# Nanobody substitutions against the Levilactobacillus glycine cleavage system H protein

The nanobody covers a surface of the lipoate-binding glycine cleavage system H protein from Levilactobacillus made up of a helical stretch near the N terminus, the strands that follow it and several loops. Leucine, proline and valine side chains form hydrophobic patches there, alongside acidic residues and an accessible strand backbone. All structures and binding effects described here are computed, and none has been measured.

Target sequence: MIDRLETSADALWLTPQAPGIVRLGFADNGRELVGPVKHLTWQTQTGRVNLGDPFLMVEGTKETIVLRFPLAGRIKQINPDLVAHPEWLDTHNDARDWMVDLDDE

Starting nanobody: QVQLVESGGGLVQAEGSLRLSCLVSGDTSDIVLMGWYRQAPGKQREFVARISWTGNIKYADSVRGRFTISKDNSKKTLYLQMGSLQPEDTAVYYCRLDGREGYWGQGTQVTVSS

Structure prediction before any mutation:
């Protein structure tokens, strides 16, 4: 299991969604690291978070990583379908591989 | 494509100061985070400082109060002002941008002698 902030940063993409709102999703570096995704465990689903707080454990066939917030903010929503559909993280499809919308307060 | 070029590293005496620069070229319109990481010999790369697109700043506990991150948008440059340097700050320092894509610089060596 890998739980390092720089590895988590490489595994995430970040896109603006609205003024002050950033979407976090699963990047190709994350897919390459873990292999086909088997299981997901949310660490933090609501509330205010700080840089480095964990939010999602991604278990793949090759490796397990802990994803950590790359910035502070308030969780606006999570992708509610990911636990039931861990294989969505194997796709390069922004509608499916997004994880968290964060309000950058 | 985005390119990052760090500069300003070198050899400095303990308690000294250095200012690192990261010159950014290319399209940065989708960049959300700008920051610095460092890697000391035999250690994992660690977070140092970050500034967000809204201006929010965070430091690692080990550098808070001694280092200052800033940016100059007109010069497309990210800075790290390092003061009260100690031998433990010896490392290769990397600039990093995060957005739709992530980018690393090649690093600049900082060596602090006692």
């Amino acid at each position: 299991m890998i739980d390092r902030l720089e590895t988590s940063a490489d595994a995430l993409w970040l896109t603006p969604q609205a003024p002050g709102i950033v979407r976090l999703g699963f990047a190709d570096n994350g897919r390459e690291l873990v292999g086909p995704v088997k299981h997901l465990t949310w660490q933090t689903q609501t509330g205010r978070v700080n840089l480095g707080d964990p939010f999602l454990m991604v278990e793949g066939t090759k490796e397990t990583i802990v994803l950590r917030f790359p910035l502070a903010g308030r969780i606006k929503q999570i992708n509610p379908d990911l636990v039931a559909h861990p294989e969505w993280l194997d796709t390069h499809n922004d509608a499916r591989d997004w994880m968290v919308d964060l309000d950058d307060e | 494509q985005v390119q990052l070029v760090e500069s300003g590293g070198g050899l400095v005496q303990a308690e000294g100061s250095l200012r690192l620069s990261c010159l950014v070229s290319g399209d940065t319109s989708d960049i959300v985070l700008m920051g610095w990481y460092r890697q000391a010999p035999g250690k994992q790369r660690e977070f140092v400082a970050r500034i967000s697109w809204t201006g929010n700043i965070k430091y690692a506990d080990s550098v808070r109060g001694r280092f200052t991150i800033s940016k100059d948008n007109s010069k497309k440059t990210l800075y790290l002002q390092m003061g009260s340097l100690q031998p433990e700050d010896t490392a290769v320092y990397y600039c990093r941008l995060d957005g739709r894509e992530g980018y690393w610089g090649q690093g600049t060596q900082v060596t602090v002698s006692s």

Numbering is sequential along each chain, not by an antibody scheme. Every substitution is in the binder and is made on the reference, meaning the best design so far, initially the starting nanobody.

## Design 1: K58S, D98E, G99Y

In CDR2, Lys58 rests against the target's Leu51. In CDR3, Asp98 grazes target Ala9 and Leu14, and Gly99 forms a backbone-to-backbone hydrogen bond with Leu14. With these substitutions, predicted binding is much weaker.

Ser58, Glu98 and Tyr99 make only marginal contact. The backbone bond is gone, as is the hydrogen bond from binder Trp104 to target Asp10. Tyrosine may not fit so close to the strand, though its effect is not isolated.

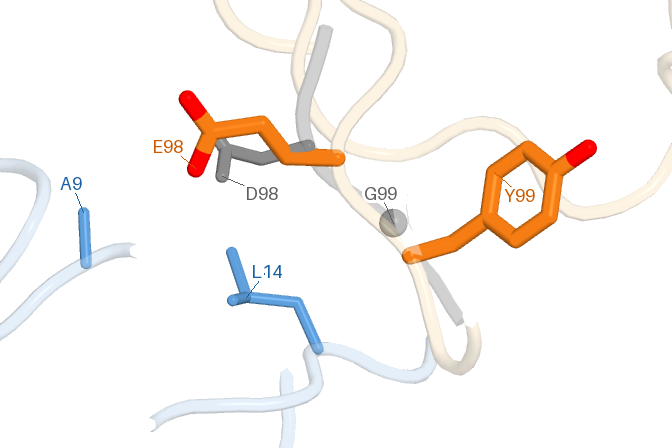
G99Y and D98E near target Ala9 and Leu14, with old side chains in gray, new ones in orange and target residues in blue. Dashes in these pictures mark polar contacts in a single prediction; the description keeps to bonds found in a majority of the models.

## Design 2: V32I, S52R, R100L

Val32 in CDR1 sits against target Leu14, Pro16 and Val22, and Ser52 in CDR2 hydrogen-bonds to target Asp104. Arg100 in CDR3 pairs backbones with the target's Leu14, touches Thr15 and forms a salt bridge with Asp94. The combination is computed to be highly unfavorable.

No reliable binding mode emerges. Arginine may be too large for position 52, but any of the substitutions could contribute.

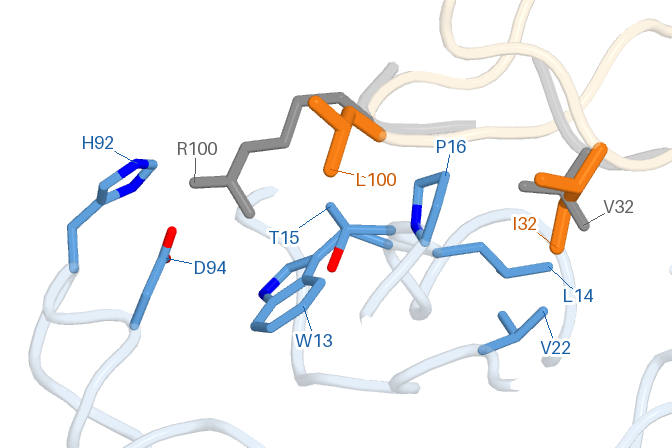
R100L and V32I, overlaid on the reference pose, with target Trp13, Leu14, Thr15, Pro16, Val22 and Asp94.

## Design 3: T54G

Thr54 in CDR2 lies against the target's Asp104 and hydrogen-bonds to it. Predicted affinity is far lower with glycine.

Gly54 hardly reaches Asp104. The likely cost is the loss of a hydroxyl suited to an acidic partner, perhaps along with a looser loop.

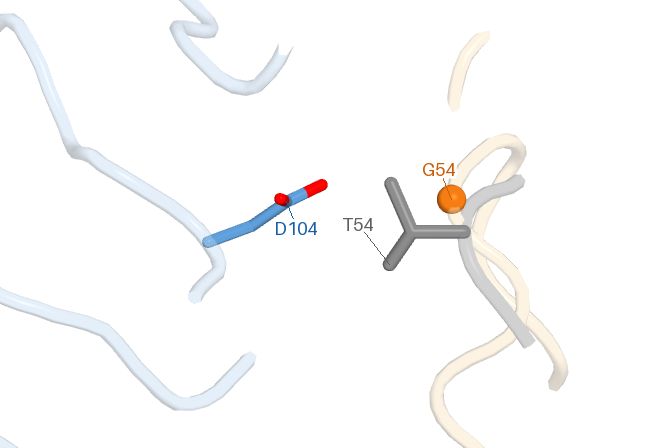
T54G beside target Asp104.

## Design 4: V32S

Val32 in CDR1 occupies the patch formed by target Leu14, Pro16 and Val22. Serine makes predicted binding much weaker.

The nanobody can no longer be placed with confidence. A small polar side chain probably cannot cover this hydrophobic patch as valine does.

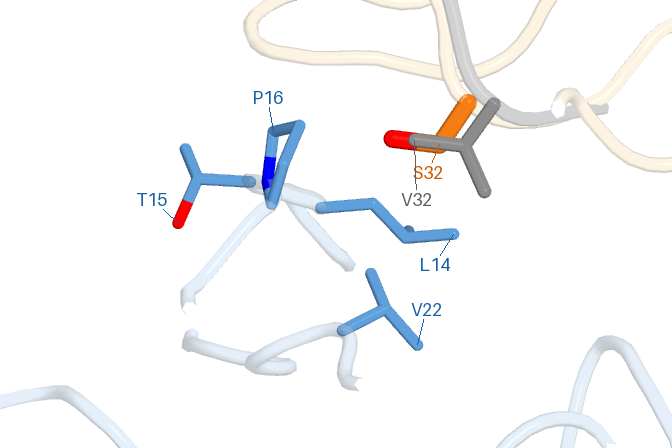
V32S with target Leu14, Thr15, Pro16 and Val22.

## Design 5: V32S, G99S, R100L

Val32 covers the same patch, while Gly99 and Arg100 bond to the backbone of target Leu14. Arg100 also engages target Thr15 and Asp94. This design has far lower predicted affinity.

Its placement is too uncertain to assign contacts. V32S alone has a similar effect, so little can be inferred about the CDR3 substitutions.

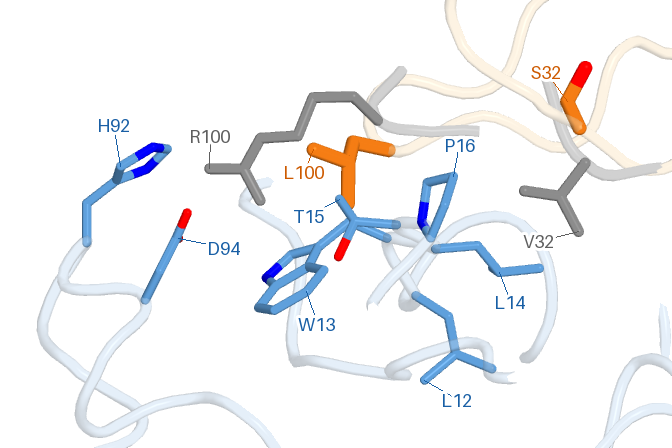
R100L and V32S, overlaid on the reference pose, near target Trp13, Leu14, Thr15, Pro16 and Asp94.

## Design 6: R50W

Arg50 in CDR2 lies across the target's Leu51 and Leu71 and hydrogen-bonds to the backbone of its Pro70. Predicted binding is stronger with tryptophan, and this design becomes the reference.

Trp50 keeps the leucine contacts without the Pro70 bond, and binder Ser52 loses its bond to target Asp104. An aromatic ring seems to suit these leucines enough better than a charged side chain to outweigh the losses.

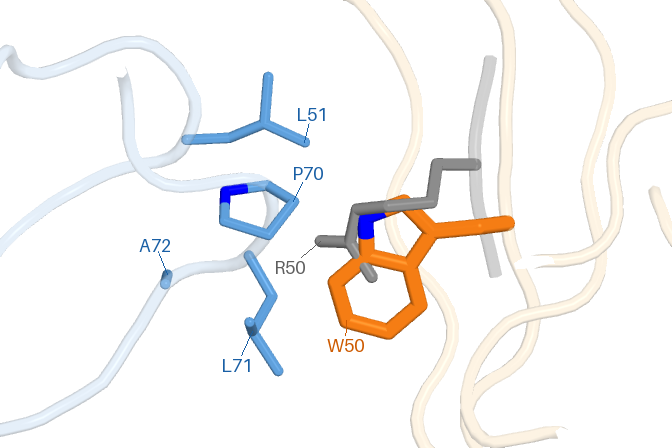
R50W with target Leu51, Pro70, Leu71 and Ala72.

## Design 7: K58D

In the new reference, Lys58 of CDR2 has no consistent contact with the target. Reversing its charge leaves predicted affinity about the same, and the reference stands.

Asp58 only brushes target Leu51. Binder Tyr37 and Phe47 gain contacts with target Glu6 and Leu5, respectively, and binder Trp53 gains a hydrogen bond to target Asp104. These additions bring no evident net benefit.

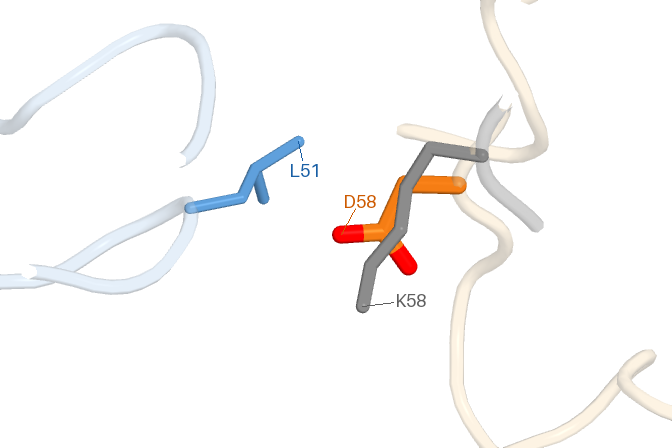
K58D beside target Leu51.

## Design 8: W50F, K58D, E101D

Trp50 covers target Leu51 and Leu71, whereas Lys58 and the CDR3 residue Glu101 lack lasting contacts. The combination is computed to be favorable, and all three substitutions enter the reference.

Phe50 holds the same leucines, and Asp58 now rests on target Leu51. Asp101 remains unengaged. In the binder framework, Tyr37 meets target Glu6, Phe47 meets target Leu5 and Gln44 hydrogen-bonds to target Arg4, while Trp104 loses contact with Glu6. The smaller ring may let the nanobody settle better. K58D alone is neutral, but the gain cannot be assigned to one substitution.

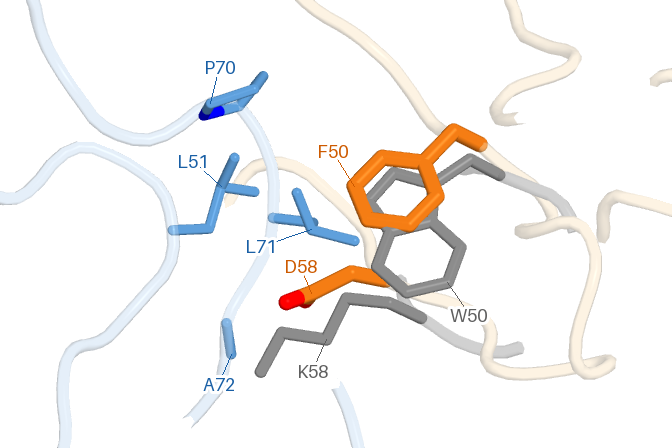
W50F and K58D with target Leu51, Pro70, Leu71 and Ala72.

## Design 9: F50R, N56S, D58K

Within CDR2, Phe50 contacts target Leu51 and Leu71, Asn56 bonds to the backbone of target Asp104, and Asp58 touches Leu51. Predicted binding becomes much weaker.

Arg50 keeps only Leu71, while Ser56 and Lys58 merely graze target Asp104 and Ala72, respectively. Asp104 also loses its bond from binder Trp53 and its packing with Thr54, and binder Tyr37 leaves target Glu6. This fits a preference for an aromatic residue at position 50, although the other substitutions may share the cost.

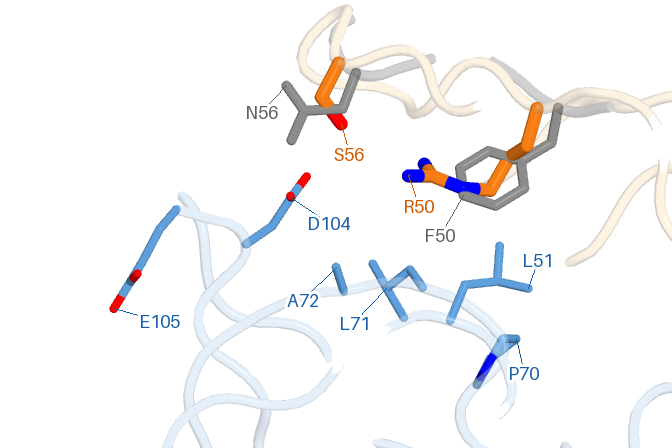
F50R and N56S with target Leu51, Pro70, Leu71, Ala72, Asp104 and Glu105.

## Design 10: G102S

Gly102 in CDR3 makes no sustained contact with the target. Predicted affinity is higher with serine, which is carried forward into the reference.

Ser102 makes none either, so contacts do not explain the gain. Replacing a flexible glycine might steady the loop.

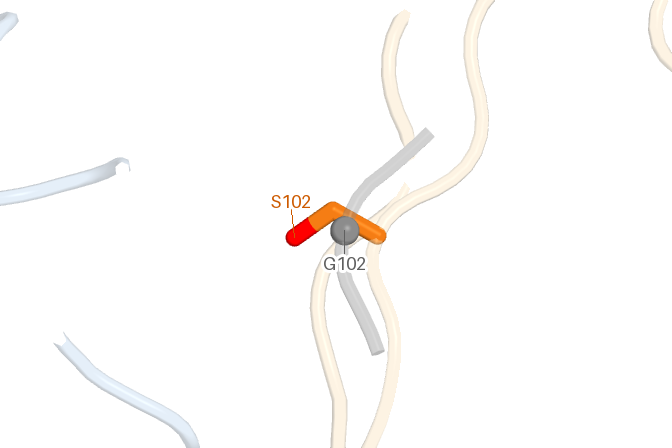
G102S, with no target residue close enough to be drawn.

## Design 11: R100F

Arg100 in CDR3 lies along the target's Trp13 and Thr15, pairs backbones with Leu14 and forms a salt bridge with Asp94. Predicted binding is essentially unchanged, and the reference keeps arginine.

Phe100 preserves the packing and backbone bond, trading the salt bridge for contact with target His92. Binder Val32 gains target Thr15, and binder Gln44 loses its bond to target Arg4. The salt bridge appears replaceable, possibly because the added packing compensates.

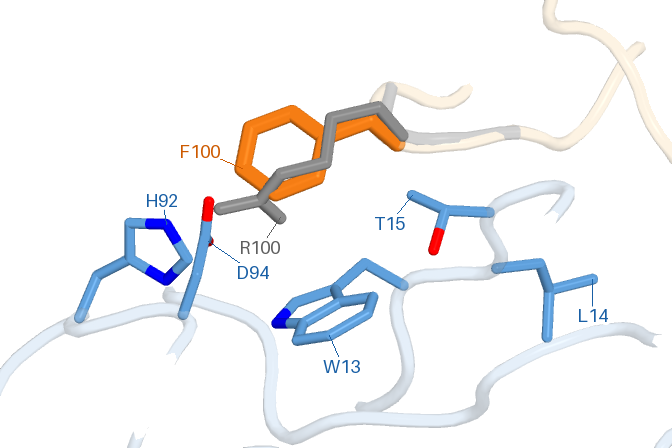
R100F with target Trp13, Leu14, Thr15, His92 and Asp94.

## Design 12: D98S

Asp98 in CDR3 has only glancing contact with target Leu14. The substitution is computed to be roughly neutral and is not retained.

Ser98 is just as peripheral, suggesting that the charge here contributes little.

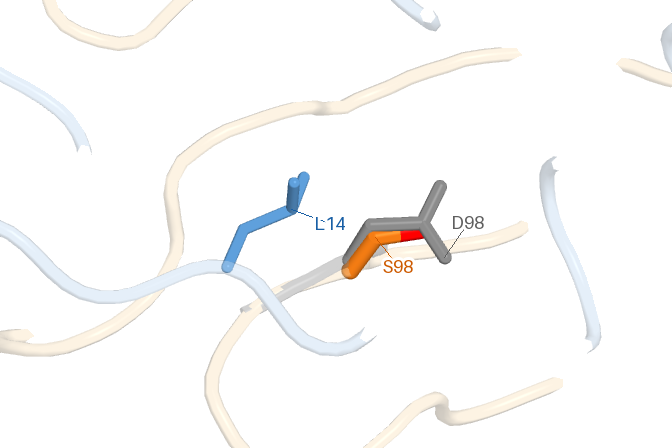
D98S beside target Leu14.

## Design 13: W53A, N56Y, R96Y

Trp53 in CDR2 spreads over the target's Pro16, Gly20, Ile21 and Val22 and hydrogen-bonds to Asp104, whose backbone bonds to binder Asn56. Arg96 in CDR3 bonds to the backbone of target Ala9 and forms a salt bridge with Asp10. Predicted affinity is far lower after these substitutions.

There is no dependable bound arrangement to inspect. Disturbing both loops may remove too much at once, or one of the tyrosines may fit poorly.

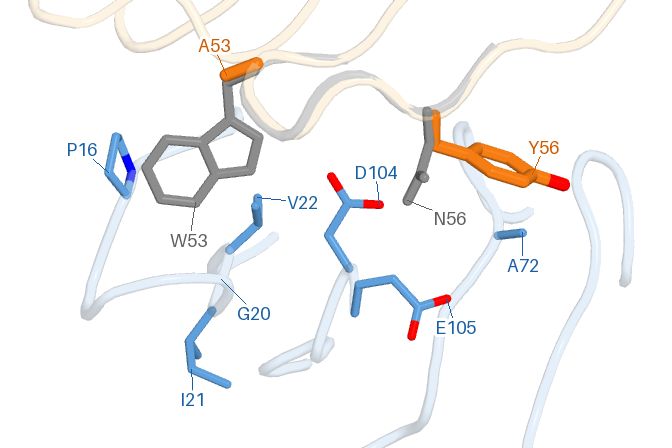
W53A and N56Y, overlaid on the reference pose, with target Pro16, Gly20, Ile21, Val22, Asp104 and Glu105.

## Design 14: R96Q

Arg96 links CDR3 to the target's helix through the Ala9 backbone and the Asp10 salt bridge. With glutamine, predicted binding stays about level, and the reference is unchanged.

Gln96 has no persistent contact, and binder Phe47 loses target Leu5. The arginine's polar interactions may be worth little more than those it could make with water.

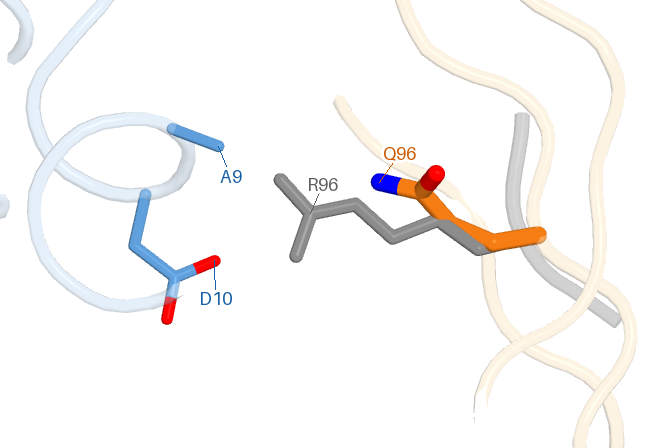
R96Q near target Ala9 and Asp10.

## Design 15: W53S

Trp53 in CDR2 covers target Pro16, Gly20, Ile21 and Val22 and bonds to Asp104. Predicted affinity is similar with serine, so tryptophan stays in the reference.

Ser53 holds no regular contact, and binder Ser52 loses its bond to target Asp104, while binder Val32 picks up target Thr15. The contacts do not explain why so large a loss is tolerated. The result does suggest that removing this ring is not enough to account for design 13.

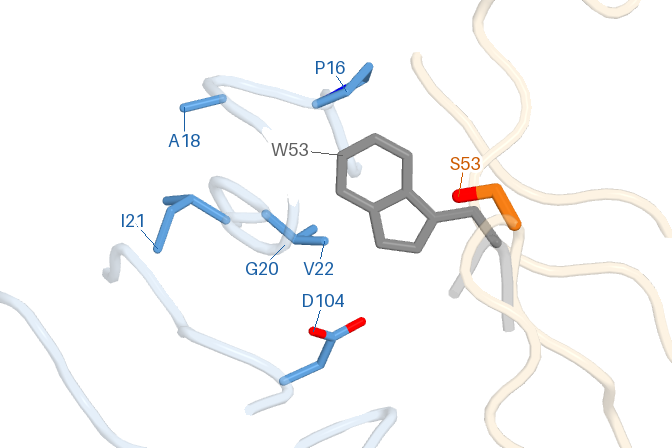
W53S with target Pro16, Ala18, Gly20, Ile21, Val22 and Asp104.

## Design 16: G99F

Gly99 in CDR3 pairs its backbone with that of target Leu14. Phenylalanine here is computed to be strongly unfavorable.

The complex has no well-defined arrangement. Together with the design containing Tyr99, this suggests that a bulky ring keeps CDR3 from lying against the strand.

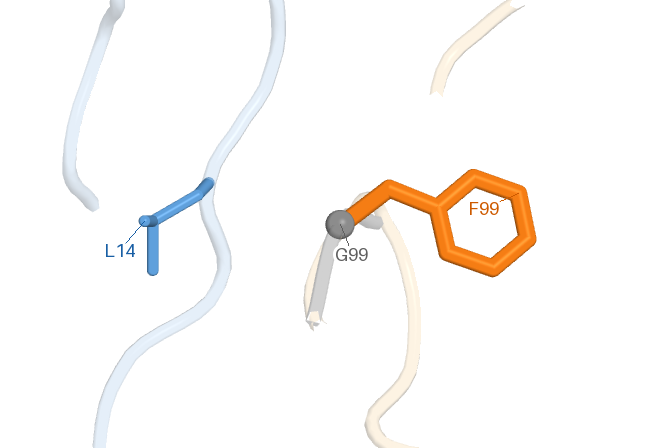
G99F beside target Leu14.

## Design 17: S52P

In the current reference, Ser52 of CDR2 hydrogen-bonds to target Asp104. Proline gives much weaker predicted binding.

Pro52 contacts target Leu71 instead. Binder Val32 loses target Pro16, binder Leu33 loses Leu71, and binder Gln44 no longer bonds to target Arg4. Other designs lose the Ser52 bond without a net penalty, so the likelier cause is that proline distorts the backbone and shifts the neighboring hydrophobic contacts.

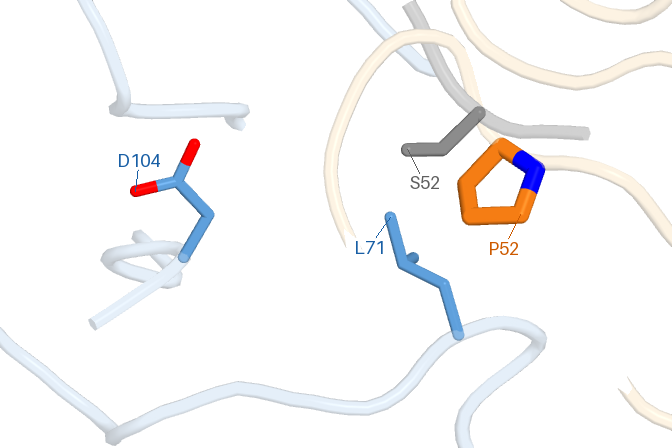
S52P with target Leu71 and Asp104.

## Design 18: N56H

Asn56 in CDR2 hydrogen-bonds to the backbone of target Asp104. Histidine leaves predicted affinity about where it is and is not adopted.

His56 touches target Asp104 and Glu105 and bonds to their backbones, while binder Ser52 loses its Asp104 bond. These gains and losses at the target's C terminus may cancel.

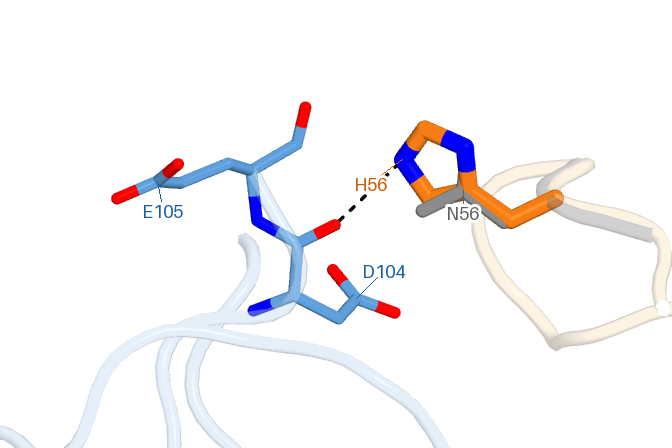
N56H with target Asp104 and Glu105.

## The final design: R50F, K58D, E101D, G102S

Design 10 is the best overall. Its predicted binding is much stronger than that of the starting nanobody, and its interface is modelled with confidence.

Final sequence: QVQLVESGGGLVQAEGSLRLSCLVSGDTSDIVLMGWYRQAPGKQREFVAFISWTGNIDYADSVRGRFTISKDNSKKTLYLQMGSLQPEDTAVYYCRLDGRDSYWGQGTQVTVSS

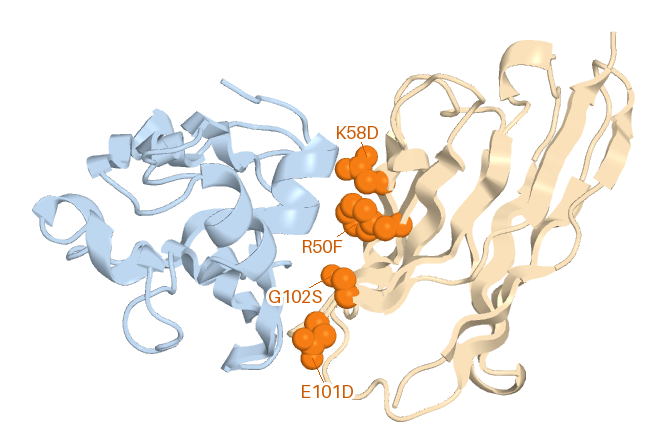
The whole final complex, with the target in pale blue, the binder in pale orange and side chains that differ from the start as orange spheres.

## What this target wants from a binder

The predictions favor nonpolar cover for the target's hydrophobic patches: valine at binder position 32 against target Leu14, Pro16 and Val22, and an aromatic residue at 50 against target Leu51 and Leu71. Binder Leu33 spans these patches, and framework residues 37, 44, 45 and 47 meet the target's N-terminal stretch, though none of these is tested by substitution.

They also favor glycine at binder position 99, whose backbone pairs with target Leu14, and serine at 52 and threonine at 54 beside target Asp104. Serine is preferred to glycine at binder position 102, apparently indirectly. Aspartates at 58 and 101 accompany Phe50 without a demonstrated benefit of their own.

Binder positions 53, 56, 96, 98 and 100 each tolerate the single substitution tried, even where a salt bridge or broad contact disappears, but that tolerance may not extend to other residues or to combinations. The predictions argue against a small polar residue at 32, arginine at 50, proline at 52, glycine at 54 and a bulky ring at 99.